Antibody variants against a helix-turn-helix protein

The target is a helix-turn-helix domain-containing protein from Gammaproteobacteria.

Target sequence: MKHINSLSTTVSHLPGPQRLIRICEMLDLLNCSRTTLYRWVISGEFPAPKKRAGRTMGWTVTQYQQWLDNCC

Starting antibody Fv, numbered sequentially along each chain: VH: EVQLVQSGAEVKKPGESLKISCKGSGYNFTNSYIAWVRQMPGKGLEWMGMIAPRSSIIRYSPSFQGQVTISADKSITTAYLQWSSLKASDTAMYYCARGDADSDDYKIYWGQGTLVTVSS VL: DIVMTQTPLSSPVTLGQPASISCRSSQSLSNDFVKNDLSWLQQRPGQPPRLLIYKGSNRASGVPDRFSGSGAGTDFTLKISRVEAEDVGVYYCMQLASLPWTFGGGTKVEIK

Modelled complex:
């Protein structure tokens, strides 16, 4: 078990890109409908997904984990 | 059966405070959101804001931010709408409405309304 | 805020004849999560609102099939195929695509 680059502040290499959890995968993880997930996002009960050029890309694993830690 | 029962009609003077209630039954209160909707006499509907009782997270319409306070008490399955200082322009019918986060058919249930009259 | 423009303001209708109500939004009611998130509500005189149609075209439980919704994007229509006396009231469109949720101005349906 390793924290890749968790202590790095000046090293030229960067951590690999975070895996994004896409909408469909998130629905499976949360066991909810697409409309329900959207309502949670706009209400603030679930974090907003990352976007690029107005297109929803998904959530980082960190976003999901932080949400789990706060709701539990 | 889902029911939302609101507190009774209120007659108030400008400057007075008021807290009206919306008590729900027949559903999982914590797995919902509760919205408040204003209808001024002879006018249409206006969404004021909502609360998610599980998290106590509140979202206000910009038109009502700072004008009212929305809250909930999970122990008695009740949502509230509150004014610190009423104005005559607050005279309206106020509805609560509940949405179920787990429903596939996206039903919204409405309370019977609370008429608030503010006059000197 | 998404502005909802509803026409007509008043729709007097002969009993048994159709009625048609239009709702236009200032921006699309579809996004990466939901599609055509537009509801139609009925408010009979002296009563709270009642859901008729959700997501543009889906009839809510217990709503007669004479009510139908159509449209997409920014243009939506509610039709009543044969108006009955119990259909008198004010009809509202409501968008749930973006906060704050907003309503159309309402259309009064009445028997002439």
């Amino acid at each position: 078990m390793k924290h890749i680059n968790s202590l790095s502040t000046t090293v030229s290499h960067l951590p690999g890109p975070q895996r994004l959890i896409r909408i469909c995968e998130m629905l499976d993880l949360l066991n909810c409908s697409r409309t329900t997930l959207y309502r949670w996002v706009i209400s603030g009960e679930f974090p907003a997904p990352k976007k690029r050029a107005g297109r929803t890309m998904g959530w980082t694993v960190t976003q999901y984990q932080q949400w789990l830690d706060n709701c539990c | 059966e889902v029911q939302l029962v609101q507190s009774g009609a209120e007659v108030k003077k400008p400057g007075e405070s008021l807290k009206i209630s919306c008590k729900g039954s027949g559903y999982n209160f914590t797995n919902s959101y509760i919205a408040w909707v204003r209808q001024m006499p002879g006018k249409g509907l206006e969404w004021m804001g909502m609360i998610a009782p599980r998290s106590s997270i509140i979202r206000y319409s910009p038109s009502f931010q700072g004008q009212v306070t929305i809250s909930a008490d999970k122990s008695i399955t009740t949502a509230y709408l509150q004014w610190s200082s009423l104005k005559a322009s607050d005279t309206a019918m106020y509805y609560c409405a509940r949405g179920d986060a787990d429903s596939d058919d996206y039903k919204i249930y409405w309370g019977q309304g609370t008429l608030v009259t503010v006059s000197s | 805020d998404i502005v909802m423009t509803q026409t007509p303001l008043s729709s007097p209708v002969t009993l048994g004849q159709p009625a048609s109500i239009s709702c236009r939004s200032s921006q699309s009611l579809s996004n990466d999560f939901v599609k055509n998130d537009l509801s139609w509500l009925q408010q009979r005189p002296g009563q709270p609102p009642r859901l008729l149609i959700y997501k543009g075209s889906n009839r809510a439980s217990g709503v007669p099939d004479r009510f139908s919704g159509s449209g997409a994007g920014t243009d939506f229509t509610l039709k009543i195929s044969r108006v009955e006396a119990e259909d008198v009231g004010v009809y509202y469109c409501m968008q749930l695509a973006s906060l704050p949720w907003t309503f159309g101005g309402g259309t009064k349906v009445e028997i002439k």

All structures here are computed rather than measured, so every effect on binding is a prediction.

Problem 1. What does light-chain Ala97Leu, in CDR-L3, do to the starting design?

Solution. It is computed to be favorable and becomes the running best. Leucine keeps the backbone hydrogen bond to target Tyr38 and also rests against that residue. This added nonpolar contact probably outweighs the contacts lost elsewhere.

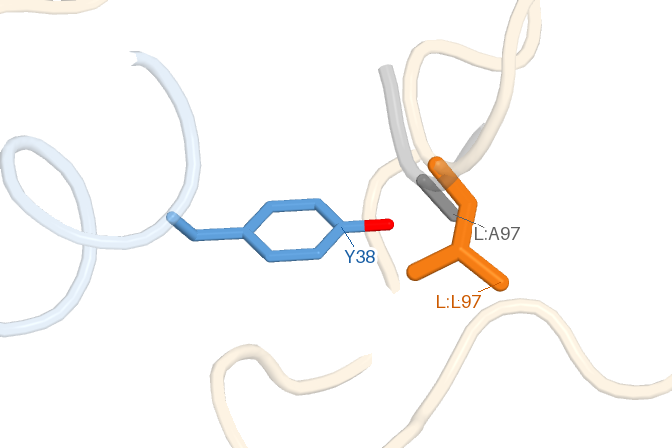
Light-chain Ala97Leu beside target Tyr38, with the old side chain gray, the new one orange and target residues blue. Only one of the repeated predictions is pictured each time, with dashes for its possible hydrogen bonds; the text counts only contacts that most of the models share.

Problem 2. How do heavy-chain Ala101Gln and Ser103Glu, in CDR-H3, compare with the running best?

Solution. Predicted binding is about the same, so neither is kept. Gln101 adds hydrogen bonds to target Trp40 and Glu45, but position 103 loses its backbone bond to target Arg39. Gains and losses may cancel.

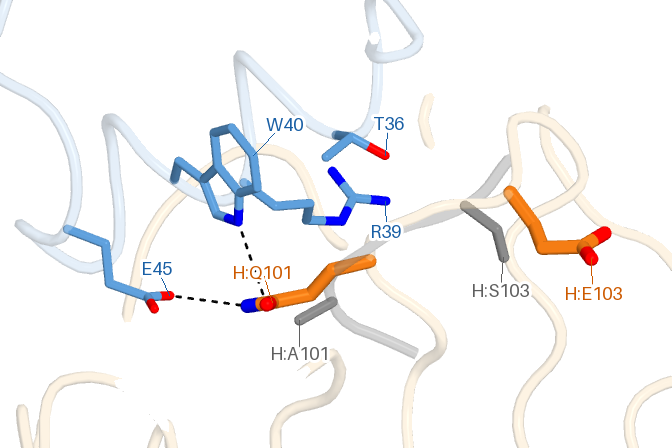
Heavy-chain Ala101Gln and Ser103Glu with target Thr36, Arg39, Trp40 and Glu45.

Problem 3. What follows from heavy-chain Ser55Thr in CDR-H2, with Ala101Leu and Asp105Gly in CDR-H3?

Solution. By the model, this variant is more likely to bind, and it becomes the running best. Leu101 lies against target Arg39 and Trp40, while Gly105, perhaps through its flexibility, forms a backbone hydrogen bond to that arginine. Thr55 touches target Glu45 without serine's hydrogen bond. No single mutation can be credited.

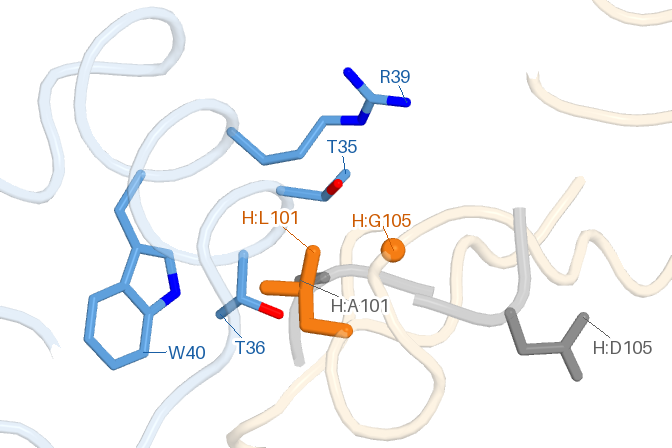
Heavy-chain Ala101Leu and Asp105Gly with target Thr35, Thr36, Arg39 and Trp40.

Problem 4. What happens with heavy-chain Asp104Tyr in CDR-H3 and light-chain Phe33Glu in CDR-L1?

Solution. The pair is computed to be strongly unfavorable and is dropped. Asp104 had hydrogen-bonded to target Ser33, and Phe33 had nestled among target Ile23, Leu37, Tyr38, Pro49 and Trp59. A charge probably suits that hydrophobic patch poorly, though the variant cannot be placed reliably.

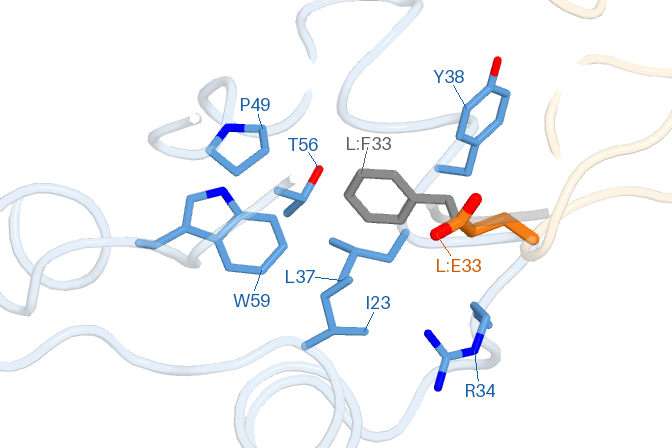
Light-chain Phe33Glu with target Ile23, Leu37, Tyr38, Pro49 and Trp59.

Problem 5. How do heavy-chain Thr55Ile and light-chain Ser98Ala, in CDR-L3, fare?

Solution. This step is computed to be favorable, and both mutations join the running best. Ile55 still touches target Glu45, while Ala98 gives up a glancing contact with target Tyr38. These local contacts do not explain the gain, although heavy-chain Tyr33, in CDR-H1, now engages target Arg39 and Ser43.

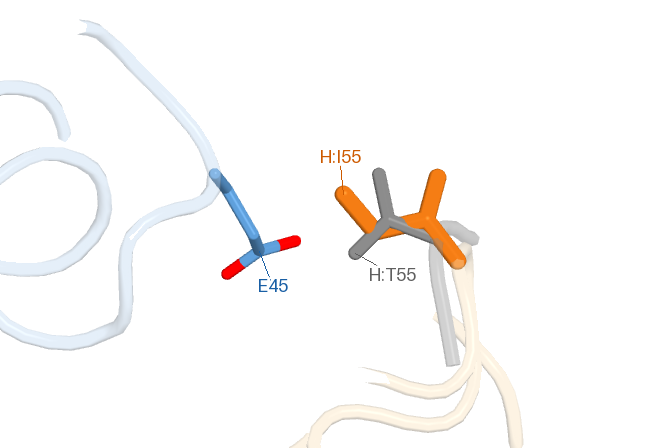
Heavy-chain Thr55Ile beside target Glu45.

Problem 6. What is the effect of heavy-chain Gly105Asp with light-chain Asp32Val, in CDR-L1?

Solution. The model makes binding far less likely, and the running best stays. Valine touches target Ile23 and Thr56 but cannot reproduce aspartate's hydrogen bonds to the side chain and backbone of Thr56, a plausible cost. Asp105 finds no lasting partner and may also contribute.

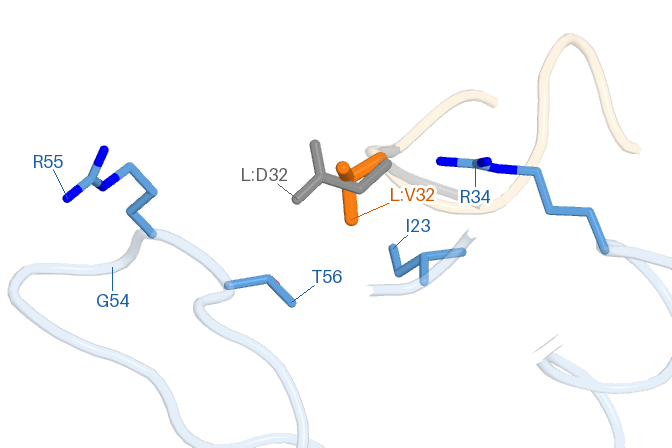
Light-chain Asp32Val with target Ile23, Arg34 and Thr56.

Problem 7. What does heavy-chain Gly99Leu, in CDR-H3, do alone?

Solution. It is computed to be roughly neutral and is not kept. Leucine reaches target Arg39, which glycine did not, but heavy-chain Asp104 lets go of target Ser33 and Thr35, possibly offsetting the gain.

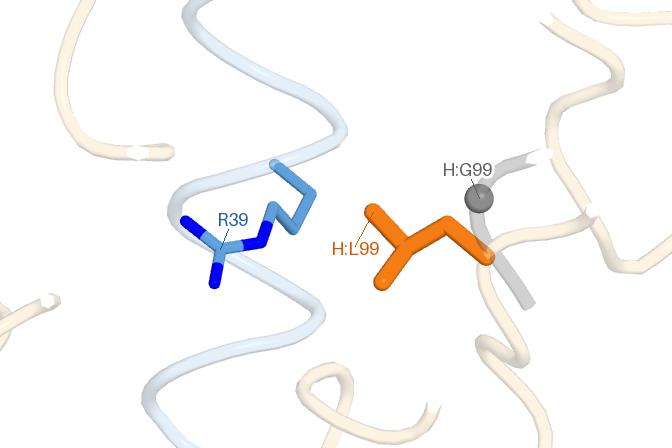
Heavy-chain Gly99Leu beside target Arg39.

Problem 8. How does heavy-chain Tyr33Lys with light-chain Asp32Tyr compare?

Solution. The combination is computed to be unfavorable and is set aside. Lys33 forms a salt bridge with target Glu45 but lacks tyrosine's contacts with target Arg39 and Ser43. Light-chain Tyr32, like valine earlier, loses the hydrogen bonds to target Thr56. The new charge pair apparently cannot compensate.

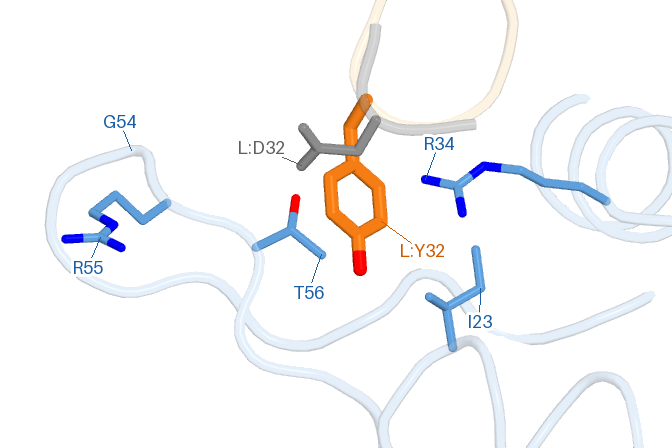
Light-chain Asp32Tyr with target Ile23, Arg34 and Thr56.

Problem 9. What comes of heavy-chain Arg59Tyr, in CDR-H2, with light-chain Asn31Tyr and Leu97Ile?

Solution. The variant is much less likely to bind, by the model, and is dropped. Arg59 had hydrogen-bonded to the backbone of target Ile42, while Asn31 and Leu97 held target Tyr38 from CDR-L1 and CDR-L3. The new pose is too uncertain to show which change matters.

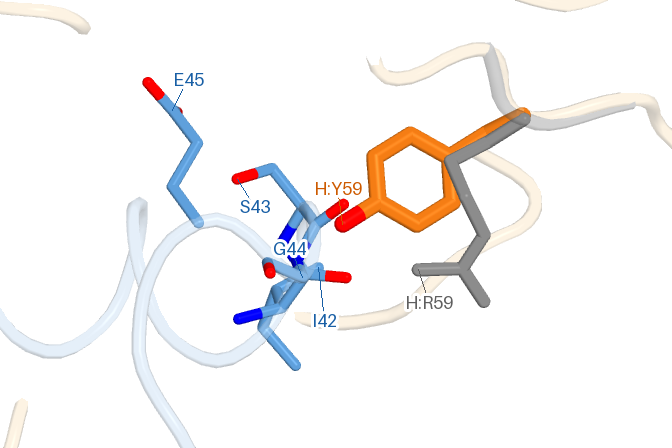
Heavy-chain Arg59Tyr, laid onto the earlier design's pose, with target Ile42, Ser43, Gly44 and Glu45.

Problem 10. What about heavy-chain Tyr106His with light-chain Phe33Tyr and Leu99Lys?

Solution. They are computed to be highly unfavorable, and none is kept. Tyr106, in CDR-H3, had touched target Thr35, Phe33 the hydrophobic patch, and Leu99, in CDR-L3, target Ile42. More polar side chains may be costly to bury there, but no dependable pose confirms this.

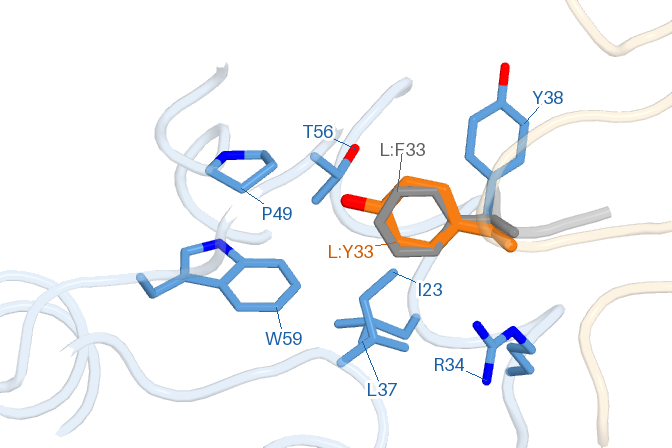
Light-chain Phe33Tyr with target Ile23, Leu37, Tyr38, Pro49 and Trp59.

Problem 11. How do heavy-chain Met50Ser and light-chain Phe33Leu and Asp37Trp fare?

Solution. Modeled binding becomes far less likely, so the running best stands. Met50, in CDR-H2, had touched target Ser43, and Asp37, in CDR-L1, had formed a salt bridge with target Arg39. Tryptophan lacks that charge, and leucine may underfill the hydrophobic patch, though the new pose is uncertain.

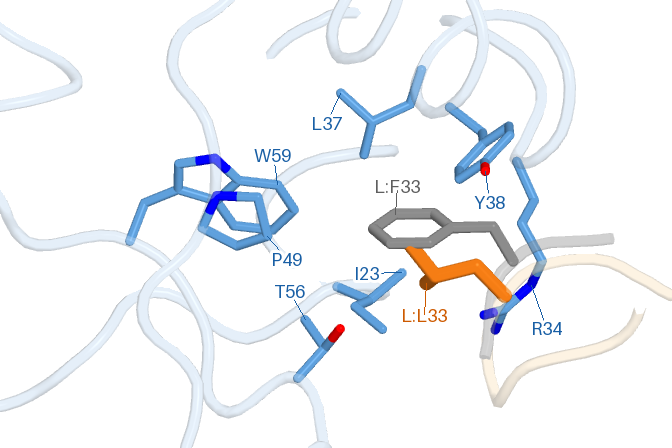
Light-chain Phe33Leu with target Ile23, Leu37, Tyr38, Pro49 and Trp59.

Problem 12. What results from heavy-chain Ile55Asp with light-chain Asp32Glu?

Solution. This step is computed to be unfavorable and is not carried forward. Glu32 preserves aspartate's contacts, but Asp55 puts a negative charge near target Glu45, which loses its salt bridge to heavy-chain Arg54. Repulsion is the likelier explanation.

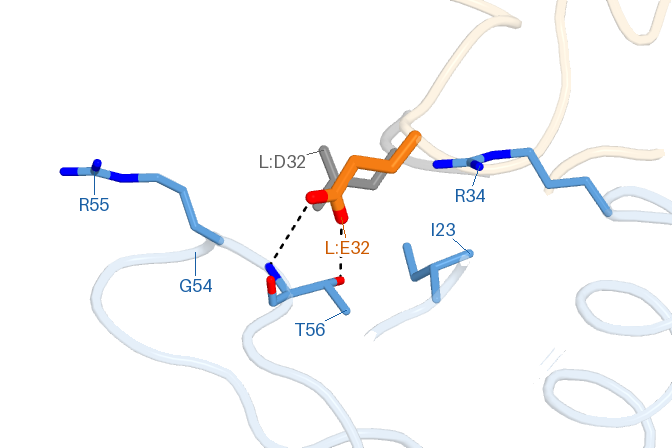
Light-chain Asp32Glu with target Ile23, Arg34 and Thr56.

Problem 13. What does heavy-chain Asp104Ser do alone?

Solution. By the model, it makes binding much less likely and is dropped. Aspartate had hydrogen-bonded to target Ser33, Thr36 and, through its own backbone, Arg39, while touching Thr35. Serine manages only a backbone bond to target Ser33, and heavy-chain Tyr33 also loses contacts. The carboxylate appears to anchor CDR-H3 to the target's hydroxyl groups.

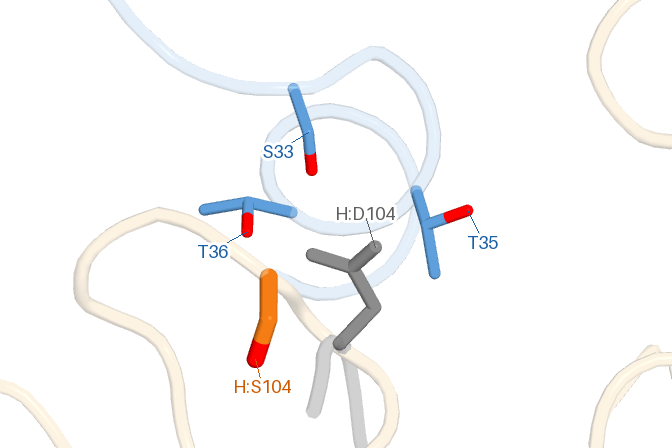
Heavy-chain Asp104Ser with target Ser33, Thr35 and Thr36.

Problem 14. How do light-chain Phe33Trp and Leu99Ile compare?

Solution. They are computed to be strongly unfavorable, and neither is kept. Ile99 still meets target Ile42, but Trp33 misses target Pro49 and Thr56, and neighboring light-chain Asp32 loses a hydrogen bond to that threonine. The larger ring may fit the patch poorly.

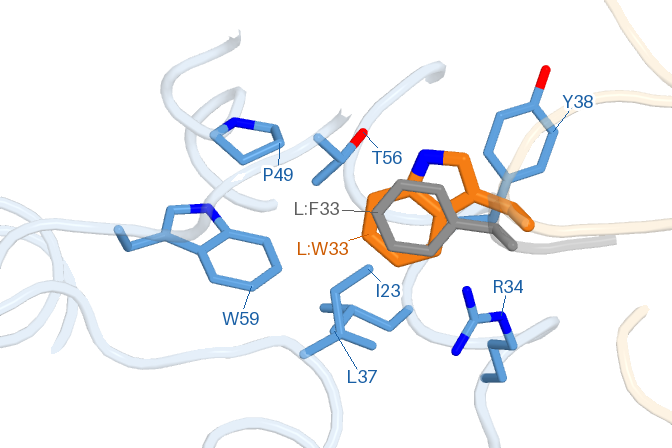
Light-chain Phe33Trp with target Ile23, Tyr38, Pro49, Thr56 and Trp59.

Problem 15. What happens with heavy-chain Tyr33Phe and Arg59Tyr?

Solution. The model rates this variant far less likely to bind, leaving the running best in place. Neither new residue stays in touch with the target. Removing the tyrosine hydroxyl probably costs the hydrogen bonds to target Arg39 and Glu45, and the bond from Arg59 to target Ile42 disappears too.

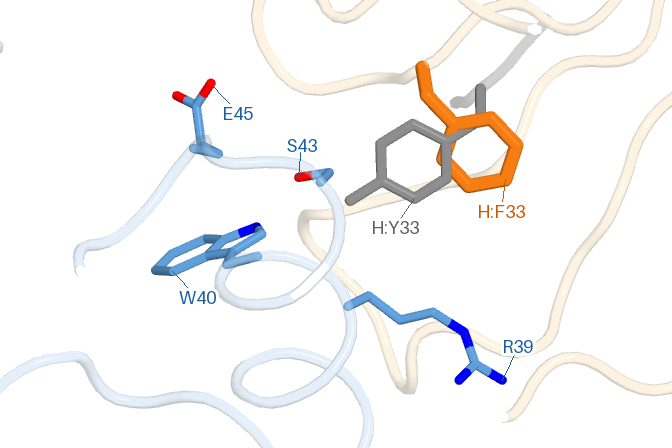
Heavy-chain Tyr33Phe with target Arg39, Trp40, Ser43 and Glu45.

Problem 16. What is the effect of heavy-chain Arg54Leu, in CDR-H2, with Asp104Tyr?

Solution. The pair is computed to be highly unfavorable and is set aside. Leu54 cannot form the salt bridge to target Glu45, and Tyr104 keeps none of aspartate's contacts. Either lost charge could matter.

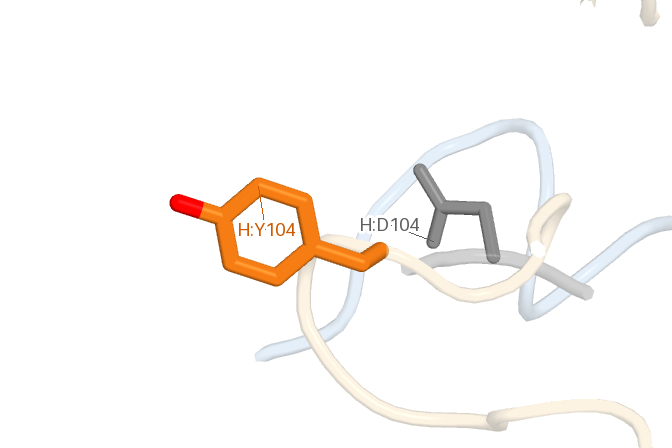
Heavy-chain Asp104Tyr, with the previous binder laid onto the new pose.

Problem 17. How do light-chain Asp32Glu and Leu97Phe fare?

Solution. Predicted binding is essentially unchanged, and the running best stays. Glu32 still hydrogen-bonds to target Thr56, and Phe97 holds target Tyr38 as leucine did, although light-chain Asn31 loses touch with it. Both mutations seem to preserve the chemistry that matters.

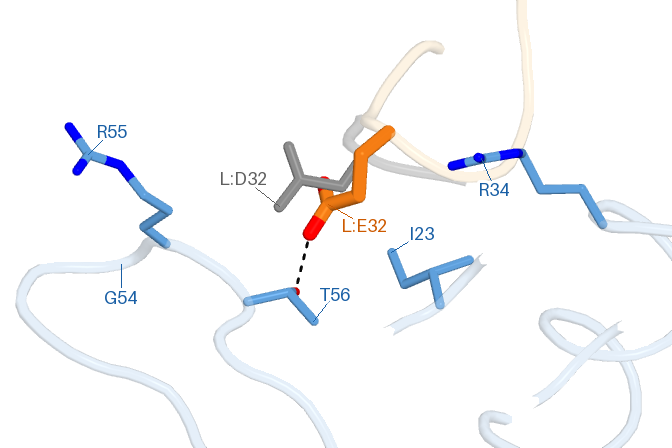
Light-chain Asp32Glu with target Ile23, Arg34 and Thr56.

The best design overall comes from step 5 and is, by the model, far more likely to bind than the start. It carries heavy-chain Ser55Ile, Ala101Leu and Asp105Gly, and light-chain Ala97Leu and Ser98Ala.

Final sequence: VH: EVQLVQSGAEVKKPGESLKISCKGSGYNFTNSYIAWVRQMPGKGLEWMGMIAPRISIIRYSPSFQGQVTISADKSITTAYLQWSSLKASDTAMYYCARGDLDSDGYKIYWGQGTLVTVSS VL: DIVMTQTPLSSPVTLGQPASISCRSSQSLSNDFVKNDLSWLQQRPGQPPRLLIYKGSNRASGVPDRFSGSGAGTDFTLKISRVEAEDVGVYYCMQLLALPWTFGGGTKVEIK

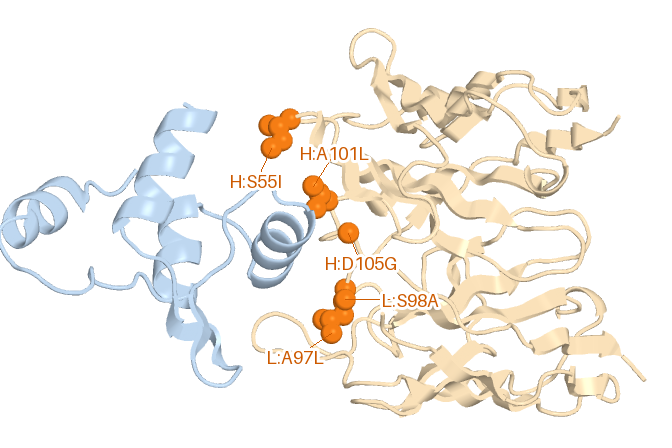
The final complex, with the target pale blue, the binder pale orange and side chains that differ from the start as orange spheres.

On the light chain, the predictions favor Phe33 in the target's hydrophobic patch, an acidic residue at 32 to hydrogen-bond with target Thr56, and a sizeable nonpolar residue such as leucine at 97 against target Tyr38. On the heavy chain, they favor Asp104 beside target Ser33 and Thr36. Of these, only light-chain Leu97 and heavy-chain Asp104 are supported by single mutations.

The combined steps also favor heavy-chain Tyr33 and Leu101 against target Arg39, heavy-chain Arg59 at the backbone of target Ile42, and complementary charges: light-chain Asp37 for target Arg39 and heavy-chain Arg54 for target Glu45. The predictions argue against placing a negative charge beside that glutamate, trading the hydrogen bonds at light-chain 32 for bulk, or changing the size or polarity of light-chain Phe33.